Researcher: The surface this antibody Fv covers is a short loop and nearby helices on large ribosomal subunit protein uL29 from Pseudomonadota.

Target: MKTTDYVKALRGKNAQELNAELEALRKEQFNLRMQKAIGQQNKGSLTRDARKKIARTKTVQRQQQVKAS

Starting Fv: VH: QVQLVQSGAEVKKPGASVKVSCKASGYTFTDYDMHWVRQAPGQGLEWMGYILVTGYLTKYAPRLQDRVTMTRDTSTSTVYMELSSLRSEDTAVYYCARVNFYSGGSMDVWGQGTTVTVSS VL: DVVMTQSPLSLPVTLGQPASISCKSSQSLLWSNNNTYLNWFQQRPGQSPRRLIYKASNRASGVPDRFSGSGSGTDFTLKISRVEAEDVGVYYCMQMLQFPNTFGQGTRLEIK

Modelled complex:
């Protein structure tokens, strides 16, 4: 998914859905570490992508909280 | 063309399990969440839960949480819903539905339905 | 759980006349991102549900313009300006804001 499409999808999500996205991203990071442990070496870009998605998701959450307050 | 094609009808006895498949085509499978909804004969729609196709997250309706499992296979663009410890009241048509967050979190494409009959 | 209450549950309508279906939620469906998480679905006899309206008032692609959605907060309405024979079926509202997601009971539209 393109970055602009991903952010647009995030803005359509409510609080429970954004929390679910974060939980899923953290599980993805764990799975990447497990794959490395069993000999899968080329996971650096996927780890960075997951970190970027986490940051974007947290930004959208903060934006929704500011509007709610 | 976006399609969700479900596995065929099932007849089960009480206490058994059923696993319904939902194969997606015509779109990027990992960009959307998949929900499951069921409908008992002559009744309304009941939301069962969803799976985030990316990231291994599932959430289930509390009434079904201890009996339902959703999984996916990204290599075949397929989501599975398994319901265990079947009872006669689980007789229903089971639908998968894709959720589109670009339009505010709506179920924009539905499968054709899978009839599950539970009888002794 | 958010309770979605539809009225009427049965709606006989003369062909060509308007129809109106009410859906009330036990909690507001408007979120701080300005989205209203209320959808309308049509289920024709023997078919899967089909999306009609999303975000309370937006018609889905391919839905005739005789269908319209309105409302805010907790009170929502689906209107059909002139009922056609193909509109026979059951109409459901659904909220997707609060877990677990919930549907209204359905409104059966029939031609009398």
């Amino acid at each position: 998914m393109k970055t602009t499409d991903y952010v647009k999808a995030l803005r359509g999500k409510n609080a429970q859905e954004l929390n679910a996205e974060l939980e899923a991203l953290r599980k993805e990071q764990f799975n990447l570490r497990m794959q490395k442990a069993i000999g899968q070496q080329n996971k650096g870009s996927l780890t960075r992508d997951a970190r970027k998605k986490i940051a974007r998701t947290k930004t959208v959450q903060r934006q929704q909280q500011v509007k709610a307050s | 063309q976006v399609q969700l094609v479900q596995s065929g009808a099932e007849v089960k006895k009480p206490g058994a399990s059923v696993k319904v498949s939902c194969k997606a085509s015509g779109y990027t499978f990992t960009d959307y969440d998949m929900h499951w909804v069921r409908q008992a004969p002559g009744q309304g729609l009941e939301w069962m839960g969803y799976i985030l196709v990316t990231g291994y997250l599932t959430k289930y309706a509390p009434r079904l949480q201890d009996r339902v499992t959703m999984t996916r296979d990204t290599s075949t663009s397929t989501v599975y819903m398994e319901l265990s410890s079947l009872r006669s009241e689980d007789t229903a048509v089971y639908y998968c539905a894709r959720v589109n967050f670009y339009s505010g979190g709506s179920m924009d494409v539905w499968g054709q339905g899978t009839t599950v009959t539970v009888s002794s | 759980d958010v309770v979605m209450t539809q009225s009427p549950l049965s709606l006989p309508v003369t062909l060509g006349q308007p129809a109106s279906i009410s859906c009330k939620s036990s909690q507001s469906l408007l979120w701080s991102n300005n989205n209203t998480y209320l959808n309308w679905f049509q289920q024709r006899p023997g078919q899967s549900p089909r999306r009609l309206i999303y975000k309370a008032s937006n018609r889905a692609s391919g839905v005739p313009d005789r269908f319209s959605g309105s409302g805010s907060g907790t009170d929502f309405t689906l209107k059909i300006s002139r009922v056609e024979a193909e509109d026979v079926g059951v109409y459901y509202c659904m909220q997707m804001l609060q877990f677990p997601n919930t549907f209204g009971q359905g409104t059966r539209l029939e031609i009398k």

Modeller: All structures and binding effects here are computed, and none is measured. HC and LC mark the binder's heavy and light chains, each numbered sequentially; residues without a chain label are the target's.

Researcher: Does binding get better or worse with HC phenylalanine 101 to tryptophan plus LC phenylalanine 99 to leucine?

Modeller: Better, by prediction, so this mutant becomes the parent sequence. The larger HC ring keeps Ala9, Lys13 and Glu17 and reaches Gly12, while LC Leu99 adds packing against Gln16. HC Tyr50 gains a hydrogen bond to Glu17. Neither mutation can be credited alone.

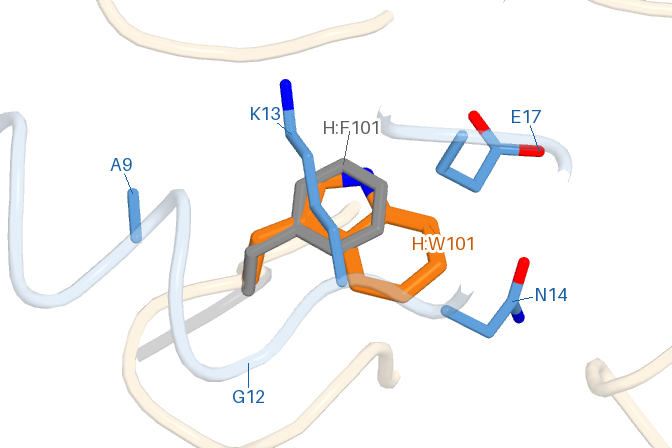
HC phenylalanine 101 (gray) to tryptophan (orange), with target Ala9, Gly12, Lys13 and Glu17 in blue. These views use one predicted model apiece and draw its polar contacts as dashes; a bond that most other predictions lack is treated as absent in the text.

Researcher: Does LC leucine 97 to threonine strengthen or weaken the complex?

Modeller: It weakens the predicted complex greatly. Leucine rests against Asn14 and hydrogen-bonds to it through its backbone. Shorter, polar threonine may fit poorly, but there is no reliable pose to check.

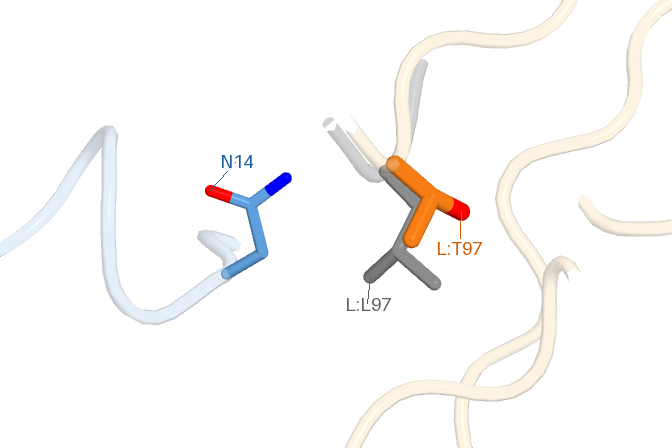
LC leucine 97 to threonine, beside target Asn14.

Researcher: Do HC tyrosine 50 to phenylalanine and HC leucine 52 to aspartate make the binder less effective?

Modeller: Yes, far less, in the model. Phenylalanine lacks the hydroxyl that bonds to Glu17, and aspartate gives up leucine's contact with Ala20, only grazing Ala24. Either loss could matter.

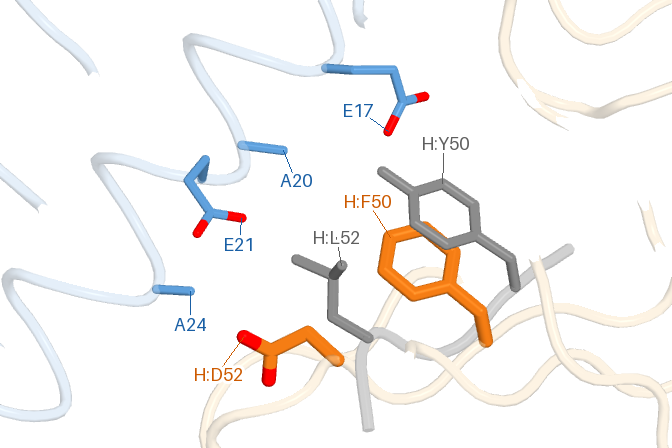
HC tyrosine 50 to phenylalanine and leucine 52 to aspartate, with target Glu17, Ala20 and Ala24.

Researcher: What is your verdict on LC tyrosine 37 to serine?

Modeller: Unfavourable; predicted binding drops sharply. Tyrosine lies against Gly12 and Asn14 and hydrogen-bonds to their backbones. Serine is probably too short to do so, though its placement is uncertain.

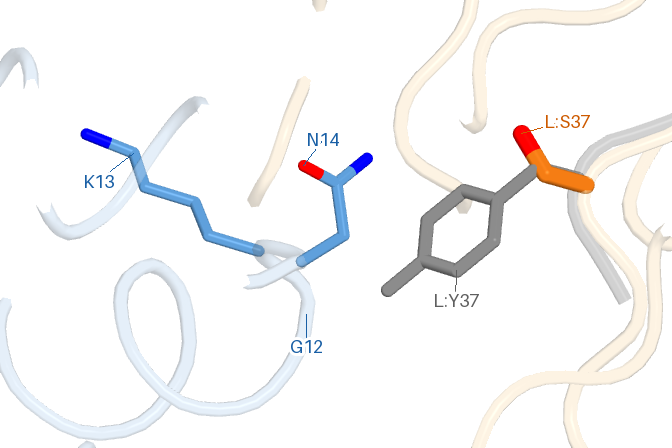
LC tyrosine 37 to serine, overlaid on the parent's pose by target Gly12, Lys13 and Asn14.

Researcher: Might the HC leucine 57 to valine mutant bind more poorly?

Modeller: No, it is expected to bind better, and it is carried forward. The side chain keeps Glu23 and trades Ala20 for Ala24, while HC Tyr50 settles against Glu17. A compact group may suit this helix face.

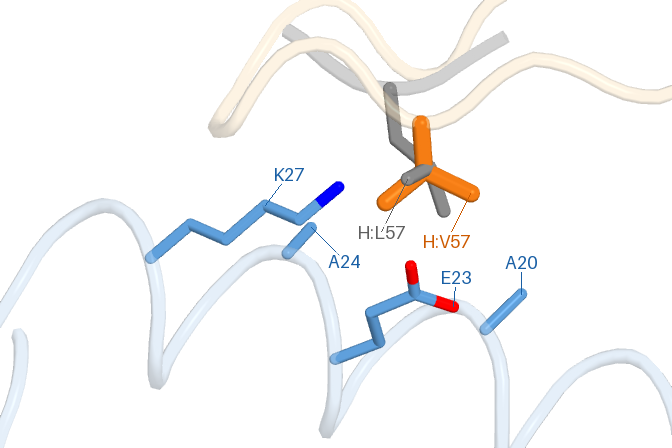
HC leucine 57 to valine, with target Ala20, Glu23 and Ala24.

Researcher: How does HC valine 57 to lysine look?

Modeller: Poor; modelled binding deteriorates greatly. Lysine forms a salt bridge with Glu23 but loses Ala24. HC Lys59 already pairs with that glutamate, so extra charge may not repay the lost fit.

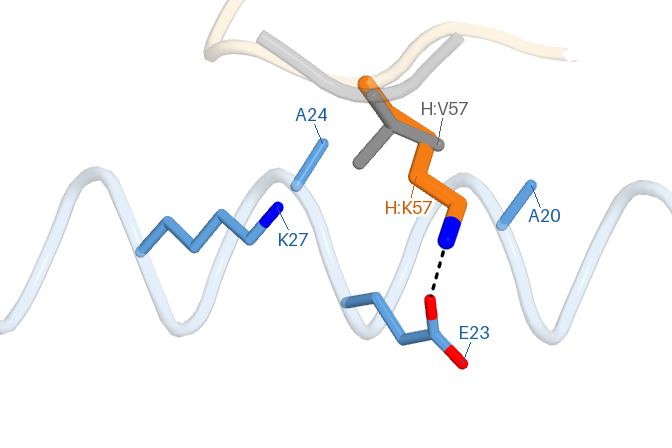
HC valine 57 to lysine, near target Glu23 and Ala24.

Researcher: Is binding better or worse with HC tyrosine 102 to asparagine plus LC tyrosine 37 to arginine?

Modeller: Worse, by prediction. HC Asn102 keeps Lys8 and bonds to the Ala9 backbone. LC Arg37 makes a salt bridge with Glu17 but lets go of Asn14, and HC Tyr50 loses Glu17. The mutations' effects cannot be separated here.

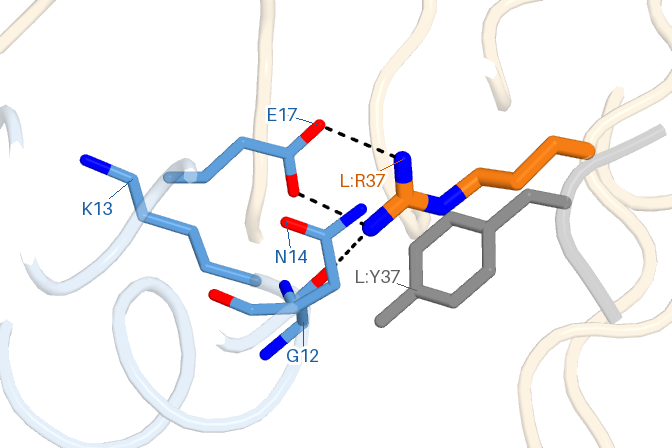
LC tyrosine 37 to arginine, with target Gly12, Asn14 and Glu17.

Researcher: Do LC serine 32 to glutamate and LC leucine 99 to glutamate strengthen or weaken the complex?

Modeller: They are predicted to weaken it. LC Glu32 touches Ala68 as serine does. LC Glu99 keeps the backbone bond to Gln16 but loses the packing there, and its charge sits near Glu17, where repulsion is plausible.

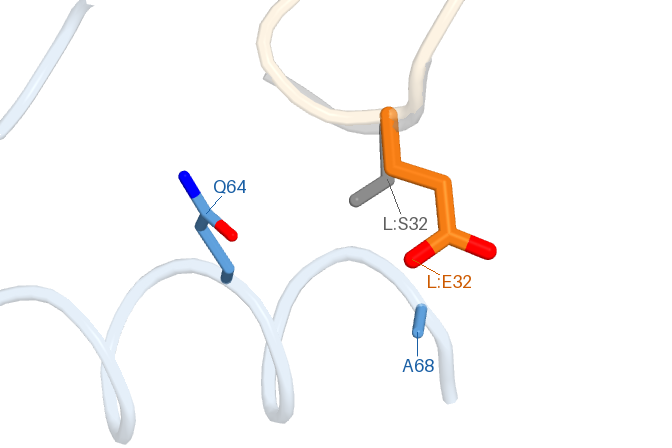
LC serine 32 to glutamate, beside target Gln64 and Ala68.

Researcher: Do HC tryptophan 101 to phenylalanine and HC tyrosine 102 to phenylalanine make the binder less effective?

Modeller: Yes, less effective, as modelled. HC Phe101 still meets Ala9, Lys13 and Glu17, and HC Phe102 adds Asp5 and Ala9 to Lys8. The cost may be indirect, since HC Tyr50 loses its hold on Glu17.

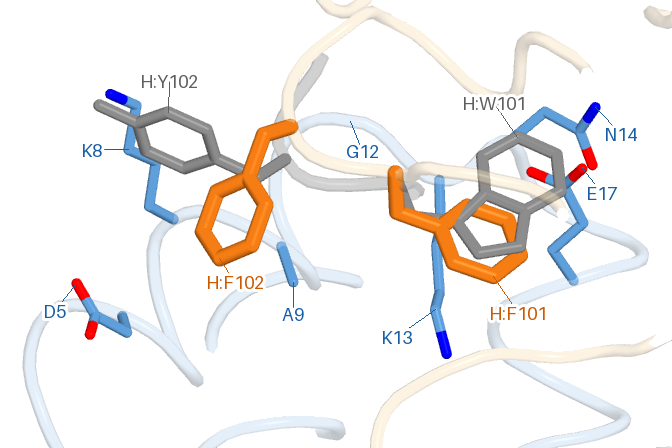
HC tryptophan 101 and tyrosine 102, each to phenylalanine, with target Asp5, Lys8, Ala9, Lys13 and Glu17.

Researcher: What verdict would you give LC tryptophan 31 to histidine?

Modeller: Unfavourable; computed binding falls steeply. Tryptophan covers Asn14 and Ala15 and hydrogen-bonds to Gln64. The smaller ring may not span that distance, but the mutant cannot be placed with confidence.

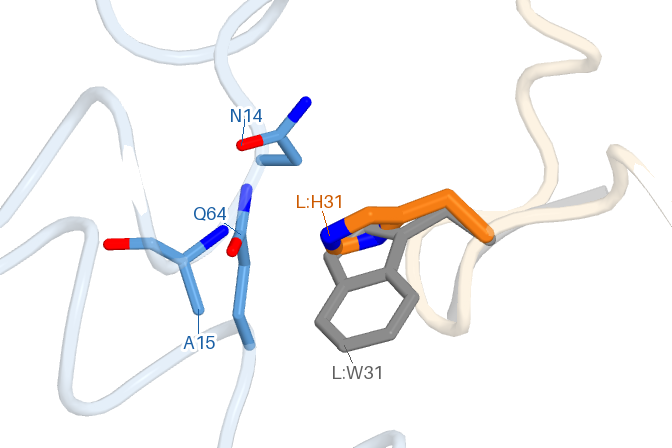
LC tryptophan 31 to histidine, overlaid on the parent's pose by target Asn14, Ala15 and Gln64.

Researcher: Might the HC valine 53 to arginine mutant bind more poorly?

Modeller: No, better binding is expected, and it becomes the parent sequence. Valine makes no lasting contact, whereas arginine reaches Glu21. That salt bridge apparently outweighs the nearby positive charge of target Lys53.

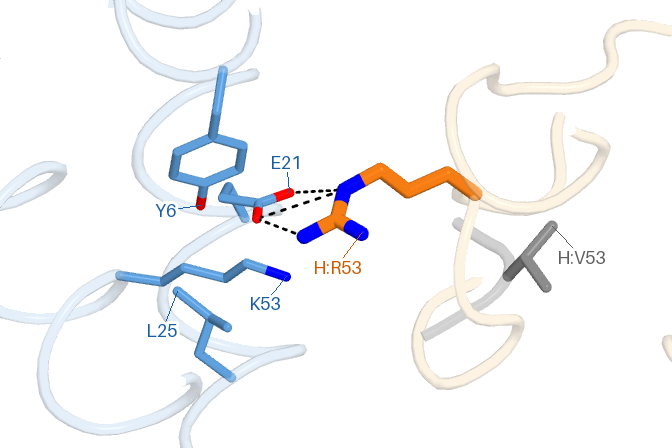
HC valine 53 to arginine, with target Glu21 and Lys53.

Researcher: How does LC serine 32 to glutamine look?

Modeller: Unremarkable, with predicted binding about the same, so serine stays. Glutamine keeps Ala68 but drops the bond to the Gln64 backbone, suggesting that bond contributes little.

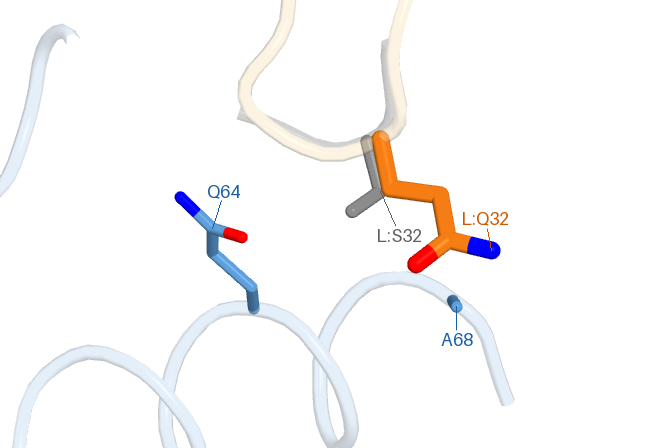
LC serine 32 to glutamine, beside target Gln64 and Ala68.

Researcher: Does binding get better or worse with HC aspartate 31 to tryptophan?

Modeller: Most likely neither, by prediction, and it is not kept. Aspartate touches Met1, and tryptophan extends to Asp5 and Tyr6. The contacts do not explain why this brings no gain.

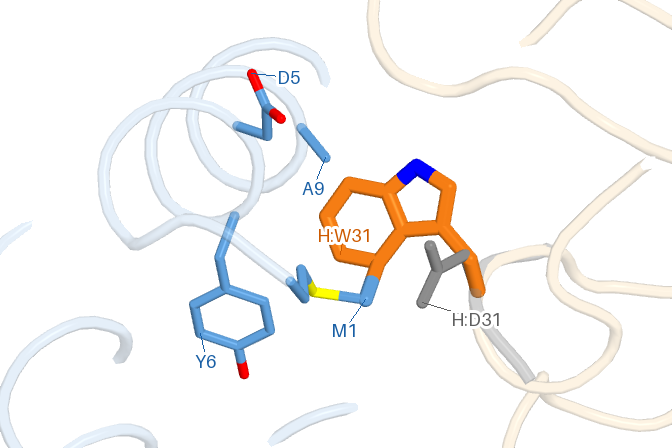
HC aspartate 31 to tryptophan, with target Met1, Asp5 and Tyr6.

Researcher: Do HC tyrosine 102 to phenylalanine and HC glycine 104 to tyrosine strengthen or weaken the complex?

Modeller: They strengthen it in the model, and both join the parent sequence. HC residue 102 moves from Asp5 and Lys8 to Met1, and HC Tyr104 rests on Gly12, which glycine only brushes. HC Trp101 gains Tyr6, Leu10 and a backbone bond to Lys13, although HC Tyr50 loses its bond to Glu17. The benefit may come from the whole binder loop reseating.

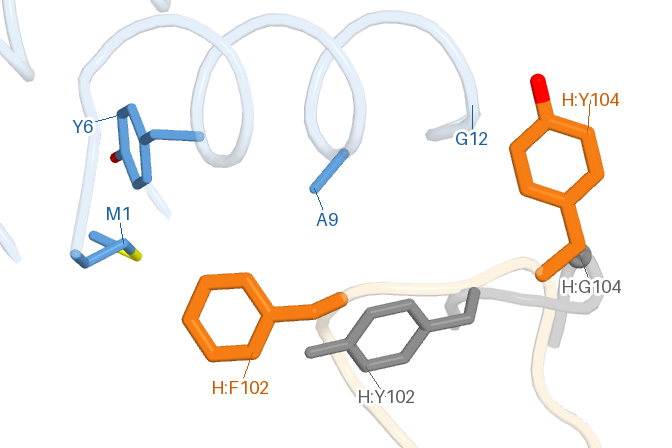
HC tyrosine 102 to phenylalanine and glycine 104 to tyrosine, with the old binder overlaid on the new pose by target Met1, Tyr6 and Gly12.

Researcher: Does LC tyrosine 37 to arginine, on its own, make the binder less effective?

Modeller: Yes, predicted binding is far weaker. Arginine again keeps the Gly12 backbone bond and pairs with Glu17 but loses Asn14, while HC Trp101 loses Leu10, Glu21 and its bond to Lys13. A salt bridge seems a poor substitute for the ring's fit.

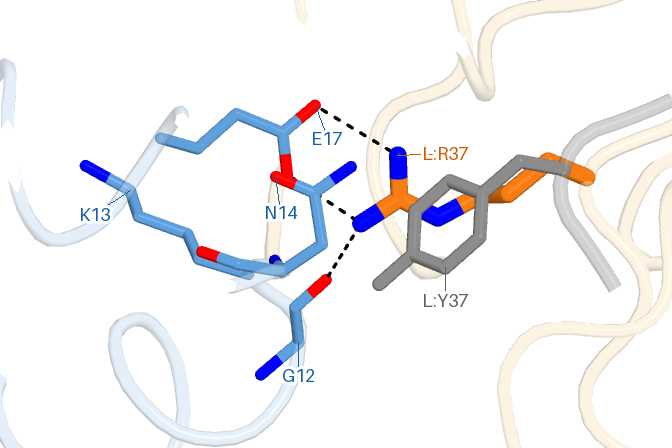
LC tyrosine 37 to arginine, near target Gly12, Asn14 and Glu17.

Researcher: What is your verdict on HC asparagine 100 to phenylalanine with LC serine 32 to arginine?

Modeller: Neutral; computed binding is flat, and neither is kept. HC residue 100 only skims Lys13 either way, and LC Arg32 repeats serine's contacts with Gln64 and Ala68.

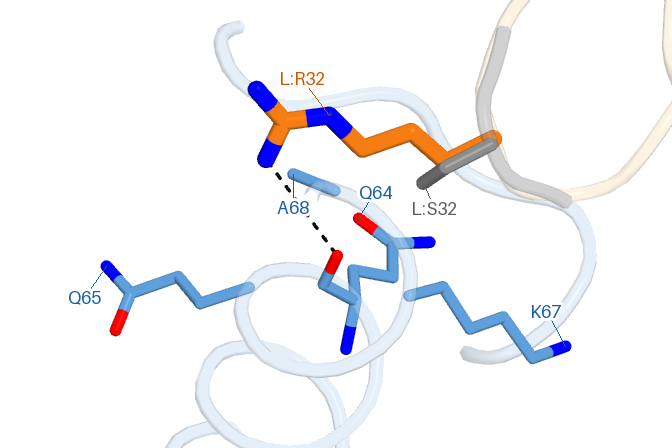
LC serine 32 to arginine, with target Gln64, Lys67 and Ala68.

Researcher: Might HC tyrosine 56 to glycine with LC tryptophan 31 to aspartate give poorer binding?

Modeller: Yes, much poorer binding is expected. Glycine forfeits tyrosine's packing along Ala24, Lys27 and Glu28 and its hydrogen bonds to Lys27 and Asn31. LC Asp31 keeps Asn14 and bonds to the Ala15 backbone but loses Gln64. Either missing ring could be responsible.

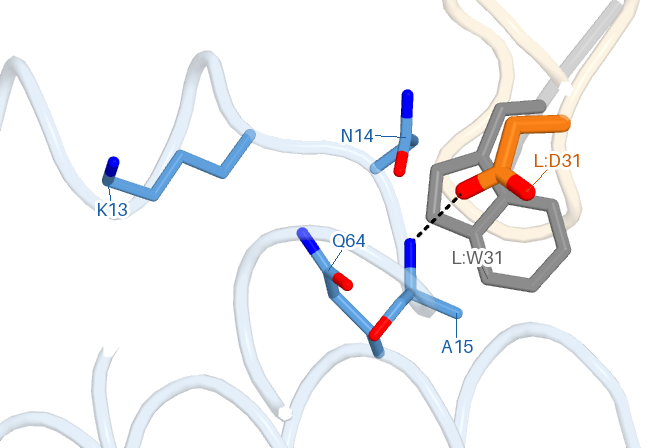
LC tryptophan 31 to aspartate, with target Asn14, Ala15 and Gln64.

Researcher: How do HC lysine 59 to histidine and HC tyrosine 104 to aspartate look?

Modeller: Unremarkable; predicted binding is about unchanged, and the parent sequence stands. Histidine loses the Glu23 salt bridge, and aspartate leaves Gly12. Both contacts may be dispensable, though a paired change can hide offsetting effects.

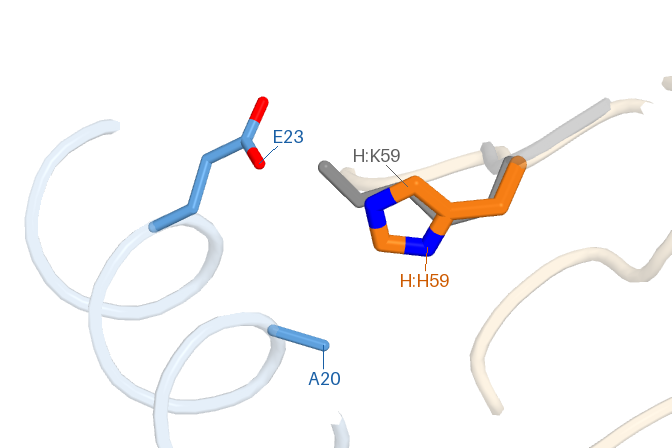
HC lysine 59 to histidine, near target Ala20 and Glu23.

Researcher: Which design is best overall?

Modeller: The one carrying HC Arg53, Val57, Trp101, Phe102 and Tyr104 with LC Leu99. It is predicted to bind far better than the start, with a confidently modelled interface.

Its sequence: VH: QVQLVQSGAEVKKPGASVKVSCKASGYTFTDYDMHWVRQAPGQGLEWMGYILRTGYVTKYAPRLQDRVTMTRDTSTSTVYMELSSLRSEDTAVYYCARVNWFSYGSMDVWGQGTTVTVSS VL: DVVMTQSPLSLPVTLGQPASISCKSSQSLLWSNNNTYLNWFQQRPGQSPRRLIYKASNRASGVPDRFSGSGSGTDFTLKISRVEAEDVGVYYCMQMLQLPNTFGQGTRLEIK

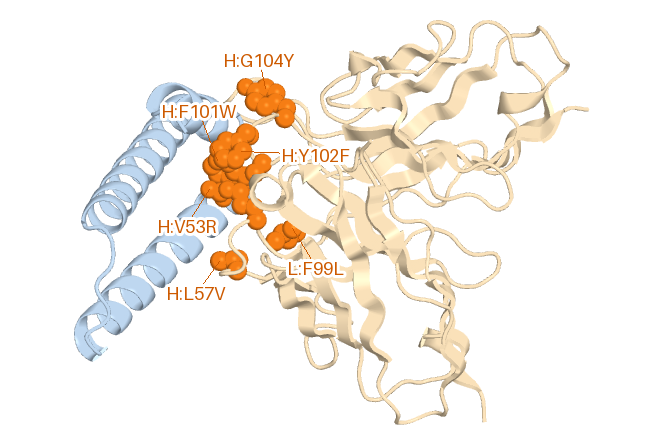
The whole final complex, with the target pale blue, the binder pale orange and side chains that differ from the start as orange spheres.

Researcher: What does this target want from a binder?

Modeller: Around the target's Gly12 to Ala15, the predictions favour large rings that also hydrogen-bond, LC Trp31 and LC Tyr37, with nonpolar LC Leu97 against Asn14. Along the following helix, they favour compact HC Val57 and a long positive side chain at HC 53 to reach Glu21. They also support aromatic HC Trp101 and HC Tyr56, and nonpolar HC Leu52 and LC Leu99, though only through paired mutations.

They disfavour shrinking those light-chain anchors, trading close packing for a salt bridge at LC 37 or HC 57, and probably placing acidic groups beside the glutamate-rich helix. HC 31 and LC 32 accept some larger side chains, but with no predicted gain.